# Mutating a minibinder against a (2Fe-2S)-binding protein

The target was a (2Fe-2S)-binding protein, or possibly one domain of it, from a Planctomycetota bacterium.

Target sequence: MRTPRVVFGDTVVPATPGHDLLALLLSAQADIQYLCMGGSCGTCRVQIRAGRAHLAPMGEAEQALLPDSDGGERLACQALVIGDGDVVVAQE

Starting 65-residue minibinder: SFFREEDRKYFSKKYPDQFSYVVRLIDTMGPSEMLKNILRQIIEKIRDEMPDFALFLERILEELN

Predicted starting complex, target first:
Amino acid sequence: MRTPRVVFGDTVVPATPGHDLLALLLSAQADIQYLCMGGSCGTCRVQIRAGRAHLAPMGEAEQALLPDSDGGERLACQALVIGDGDVVVAQE
Amino acid sequence: SFFREEDRKYFSKKYPDQFSYVVRLIDTMGPSEMLKNILRQIIEKIRDEMPDFALFLERILEELN
């Protein structure tokens, strides 16, 4: 199995287990929007174009901010990578 | 531990979300180049709006060297 990756535009980073999407993307200097880092304001909202099953389930705080999400929309600072598949992320 | 007790008490009350996130980063990444890169990005983003927290993170970053 090749090493799974997180893809955000031109940014590609290993899908290292236990890290959230925001941390991984910031470590690679991605131009991702964020403000509060704690999941309370929604500015790190991202769309999961592929691989939503490779992110840990939404927590209660995340679900409260994204009540209609079935995992296709996440808060990057809350979405933990499992590391068992690729995740393709976009931000509108 | 990278935190002084007085800083932990002060910042966990003043900026609970941001402090908790930084704690999680440190716990998961340890003293790594990955952590340093992330802290530099956060410091630059928050310097104008949270100058006290930015200075705190700058001290953490310096201790990682």

The target's site combined helical residues (Leu22, Ala23, Leu24, Leu26, Ser27, Cys77) with loop residues (His19, Asp20, Gln29, Tyr34 through Gly38, Ser40). The binder met it with helices 2 and 3.

All structures and outcomes here were computed predictions, not laboratory measurements. Each candidate was built on and compared with the template, the best design up to that point.

## 1. D17E

Asp17, in binder helix 2, lay against target Gly38 and hydrogen-bonded to Ser40. Introducing D17E improved predicted binding, and this candidate became the template. Glu17 kept both contacts, while binder Asn37 gained one with target Ser27. The longer side chain may have reached the loop more comfortably.

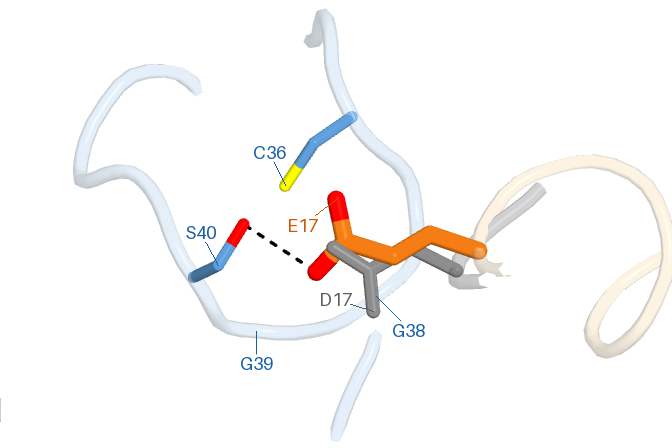
D17E beside target Cys36, Gly38, Gly39 and Ser40, with the old side chain gray, the new one orange and target residues blue. These views use one predicted model apiece and draw its polar contacts as dashes; the text follows the consensus of the predictions, so the two can differ.

## 2. Q18N

Gln18, in binder helix 2, rested on target Met37. In the model, the Q18N variant looked like a worse binder than the template. Asn18 added hydrogen bonds to the backbone of target Leu35 and Cys36, but binder Lys45 lost its bond to target Tyr34. Engaging the loop with a shorter amide may have shifted the binder unfavorably.

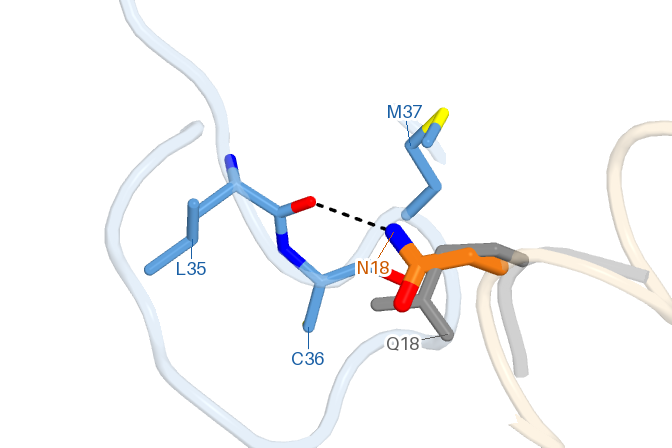
Q18N beside target Leu35, Cys36 and Met37.

## 3. F3I/Q18N/L55R

Binder Phe3, in a loop, and Leu55, in helix 4, had no stable target contacts, whereas Gln18 touched target Met37. The binder was modified through F3I/Q18N/L55R, and its predicted affinity fell. Asn18 again bonded to the backbone of target Leu35 and Cys36, while Ile3 and Arg55 stayed unengaged. The decline was consistent with Q18N alone.

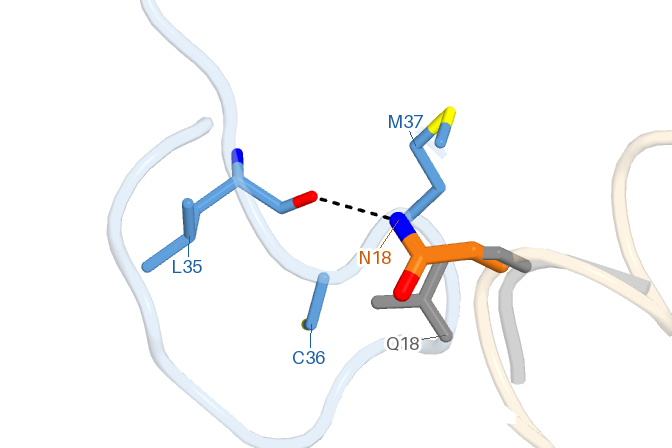
Q18N with target Leu35, Cys36 and Met37.

## 4. K9R

Lys9, in binder helix 1, made no lasting contact with the target. The model's output for K9R was essentially unaltered binding. Arg9 found no partner either and preserved the positive charge, probably leaving the interface undisturbed.

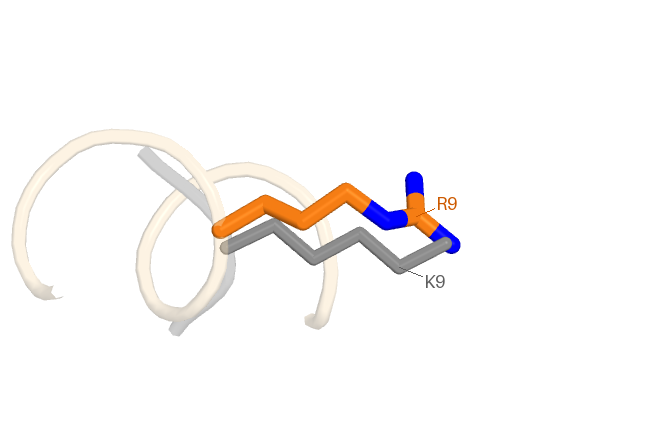
K9R, with no target residue near enough to draw.

## 5. L55R

Binder Leu55, outside the interface in helix 4, was mutated alone. Predicted binding after L55R was about unchanged. Arg55 also lacked stable target contacts, which may explain why replacing a hydrophobic side chain with a charged one mattered little.

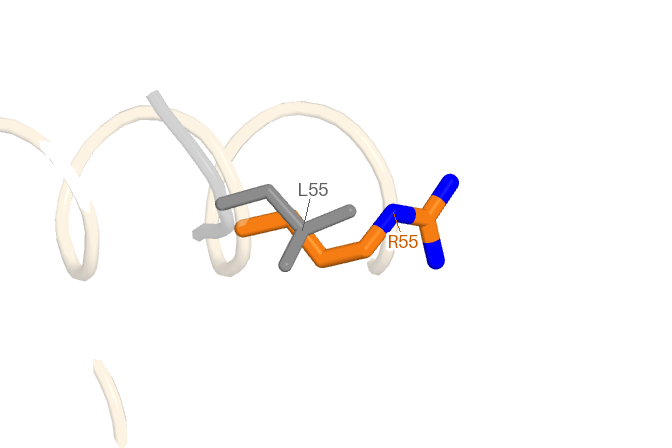
L55R, with no target residue in range.

## 6. E62N

Glu62, also in binder helix 4, had no regular partner on the target. The E62N variant, modelled in complex, seemed no different as a binder. Asn62 remained unengaged, suggesting that this negative charge was dispensable.

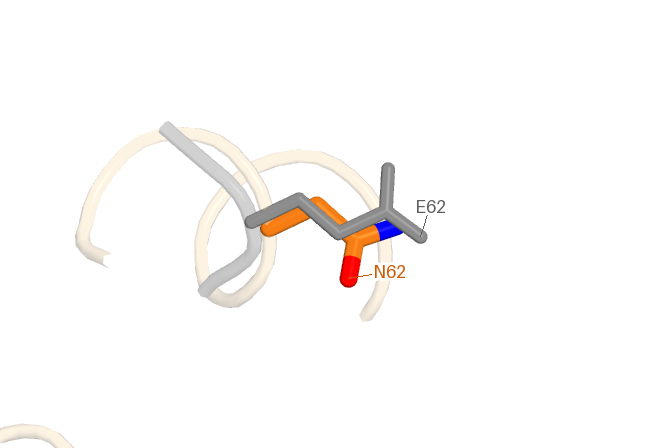
E62N, with no target residue close enough to show.

## 7. Q18N/E44K/K45N

Binder Gln18 touched target Met37. In helix 3, Glu44 had no stable contact, while Lys45 lay against target Tyr34 and hydrogen-bonded to its backbone. Introducing Q18N/E44K/K45N gave no real shift in predicted binding.

Asn45 preserved the Tyr34 contacts, and Asn18 bonded to the backbone of target Leu35 and Cys36. The backbone of binder Gln41 gained a bond to Tyr34, but binder Arg24 lost its salt bridge to target Asp20, and binder Met34 left target Leu24. E44K, K45N or both may have offset the cost of Q18N.

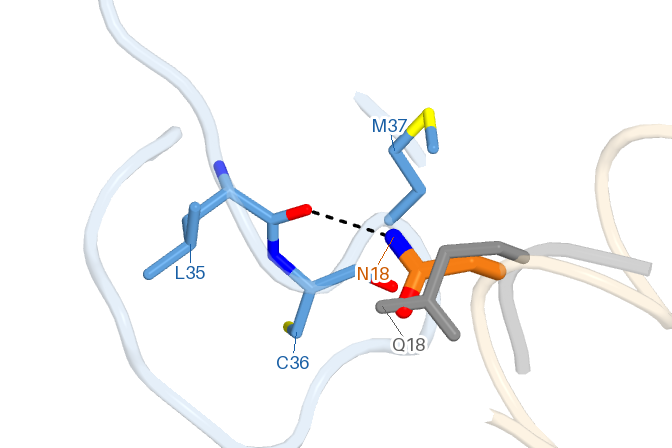
Q18N near target Leu35, Cys36 and Met37.

## 8. R24K

Arg24, in binder helix 2, formed a salt bridge with target Asp20 and a hydrogen bond to the Cys77 backbone. The modelled R24K variant looked neither better nor worse than the template. Lys24 reproduced both interactions, so either flexible cation apparently served.

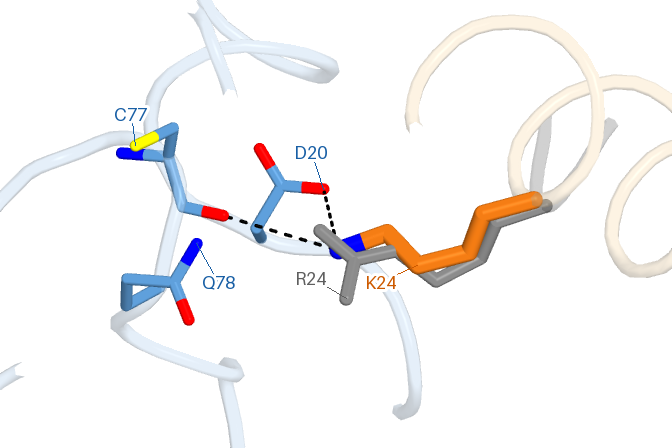
R24K beside target Asp20, Cys77 and Gln78.

## 9. Q41L

Gln41, in binder helix 3, touched target Leu26 and Gln29. With the binder modified through Q41L, its computed affinity fell. Leu41 kept both neighbors, but binder Asn37 lost contact with target Ser27. A branched, nonpolar side chain may have fitted poorly beside polar Gln29 and held this part of the helix away.

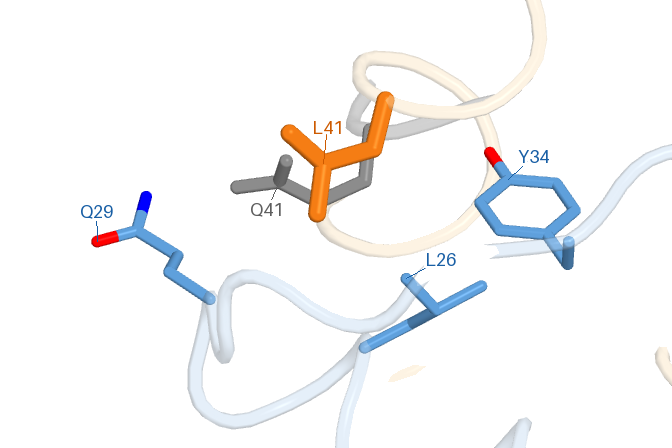
Q41L beside target Leu26, Gln29 and Tyr34.

## 10. E17W

Binder Glu17 contacted target Gly38 and hydrogen-bonded to Ser40. The model's output for E17W was severely impaired binding. Trp17 touched both residues but lacked the hydrogen bond, and binder Asn37 again left target Ser27. This loop probably suited an acidic hydrogen-bond acceptor much better than a bulky ring.

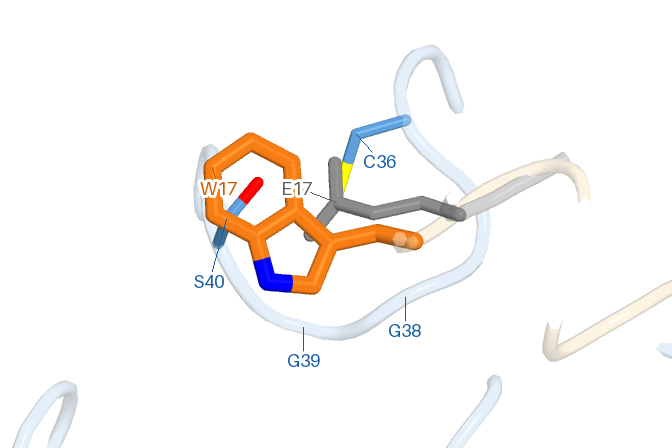
E17W beside target Cys36, Gly38, Gly39 and Ser40.

## 11. S12G/S20A/E62N

Binder Ser12, Ser20 and Glu62, in helices 1, 2 and 4 respectively, had no persistent target contacts. Predicted binding after S12G/S20A/E62N was about the same. None of the replacements engaged the target, the likely reason. The template still carried only D17E.

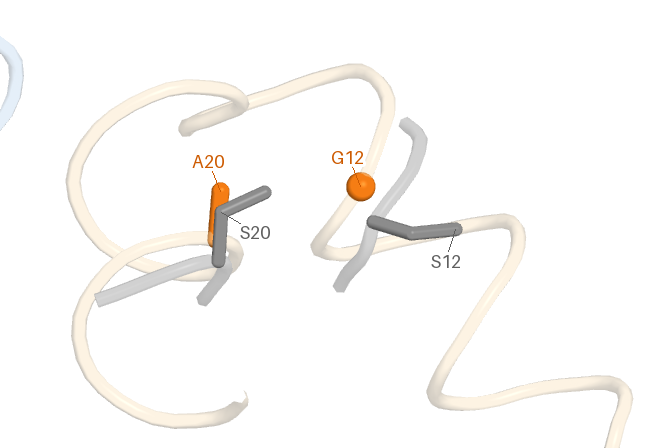
S12G and S20A, with no target residue near enough to draw.

## 12. Q41A

Binder Gln41 lay against target Leu26 and Gln29. The Q41A variant, modelled with the target, seemed a stronger binder and became the template.

Ala41 touched only Leu26, while binder Asn37 gained a hydrogen bond to the target's Ser27 backbone and another from its own backbone to Gln29. A small side chain probably let helix 3 settle closer. Across leucine, glutamine and alanine at position 41, predicted binding rose as Asn37 became more engaged.

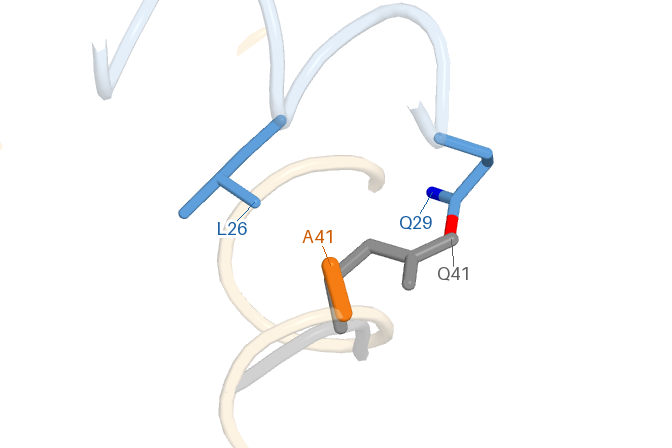
Q41A beside target Leu26 and Gln29.

## 13. Q18N/A41Q/K45N

In this template, binder Gln18 touched target Cys36 and Met37, Ala41 touched Leu26, and Lys45 held Tyr34. Introducing Q18N/A41Q/K45N brought a decline in predicted binding. Asn18 bonded to the target's Leu35 backbone, Gln41 regained Gln29, and Asn45 retained Tyr34, but binder Asn37 lost both hydrogen bonds. Given the earlier single mutations, Asn18 and Gln41 could both have contributed.

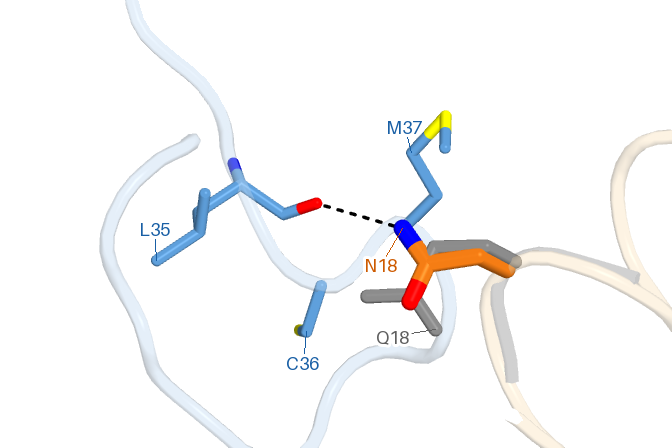
Q18N alongside target Leu35, Cys36 and Met37.

## 14. I26V/K45N/D48K

Binder Ile26 (helix 2) and Asp48 (helix 3) lacked stable target contacts, while Lys45 touched target Tyr34 and bonded to its backbone. The I26V/K45N/D48K variant looked like a better binder in the model, and all three mutations entered the template.

Asn45 made the same contacts as lysine, and Val26 and Lys48 made no lasting ones. The contacts did not explain the gain, and no single mutation could be credited.

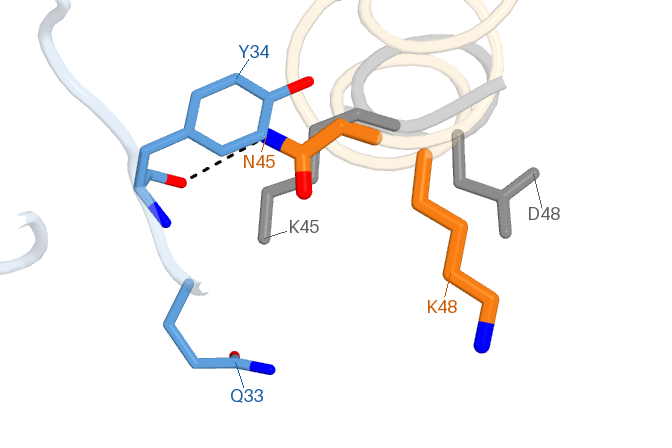
K45N and D48K with target Gln33 and Tyr34.

## 15. I38W

Ile38, in binder helix 3, nestled against target Ala23, Leu26 and Ser27. When the binder was modified through I38W, its predicted affinity fell sharply. Trp38 additionally reached target Met37, and some contacts formed elsewhere, but binder Met34 lost target Ser27 and binder Asn37 lost its hydrogen bond there. The large indole probably wedged apart a closely fitted patch.

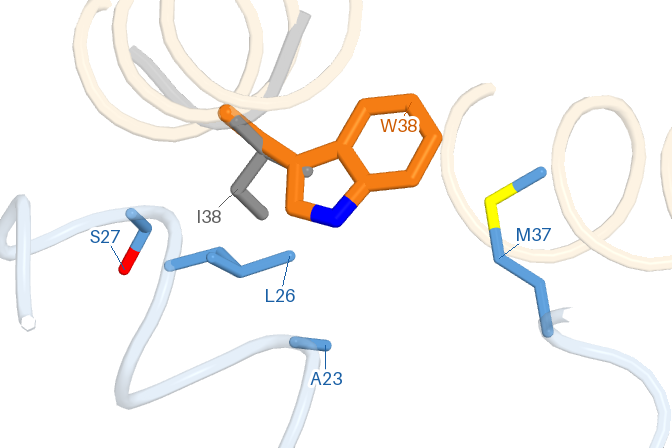
I38W beside target Ala23, Leu26, Ser27 and Met37.

## 16. R24N

Binder Arg24 no longer had a stable target contact in this template. The model's output for R24N was essentially unaltered binding. Asn24 had none either, suggesting that this template did not depend on pairing a charge with target Asp20.

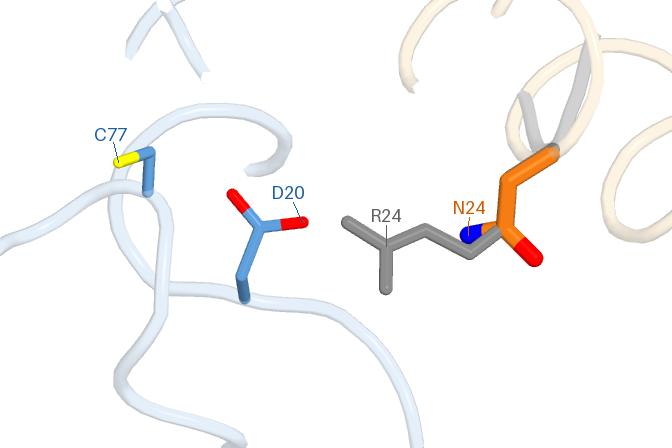
R24N with target Asp20 and Cys77.

## 17. Q18N/A41Q/E62N

Binder Gln18 touched target Cys36 and Met37. Binder Ala41 touched target Leu26 and bonded through its backbone to Tyr34, while Glu62 was unengaged. Predicted binding after Q18N/A41Q/E62N was reduced.

Asn18 bonded to the backbone of target Leu35 and Cys36, Gln41 regained Gln29 but lacked the Tyr34 bond, and binder Asn37 lost both hydrogen bonds. Asn62 made no stable contact and had been neutral alone, so the other two mutations were the likelier causes.

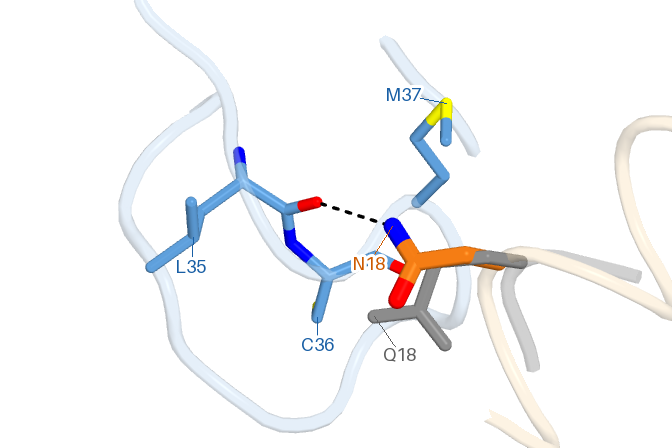
Q18N next to target Leu35, Cys36 and Met37.

## The final design and what the target wants

The best design was candidate 14, carrying D17E/I26V/Q41A/K45N/D48K. It was predicted to bind far better than the start, with a confidently modelled interface.

Final sequence: SFFREEDRKYFSKKYPEQFSYVVRLVDTMGPSEMLKNILRAIIENIRKEMPDFALFLERILEELN

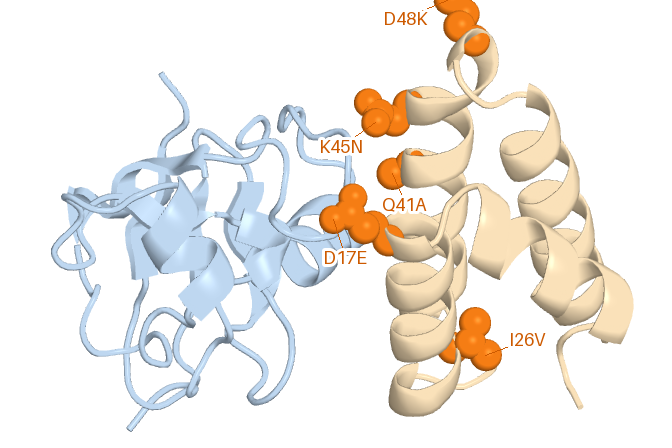
The final complex, with the target pale blue, the binder pale orange and side chains that differ from the start as orange spheres.

On binder helix 2, the predictions favored glutamate at position 17 for hydrogen bonding to target Ser40, and glutamine at 18 against Cys36 and Met37. On helix 3, they favored a moderately sized hydrophobic residue, isoleucine, at 38 and a small one, alanine, at 41, apparently letting binder Asn37 bond to target Ser27 and Gln29. At 45, either asparagine or lysine supplied a hydrogen bond to the target's Tyr34 backbone.

Other contacts came from binder residues that, like Asn37, were never varied: Tyr21 on target Asp20, Ala23 and Met37, Met29 on His19, Met34 on His19, Leu24 and Ser27, and Ile42 on Met37. The substitutions tried at binder positions 9, 12, 20, 24, 55 and 62 appeared to matter little.

The predictions most strongly disfavored tryptophan at 17 or 38. They also disfavored leucine at 41 and, in most combinations, asparagine at 18 despite its extra hydrogen bonds. Side chains sized to fit the site seemed to count for more than added contacts.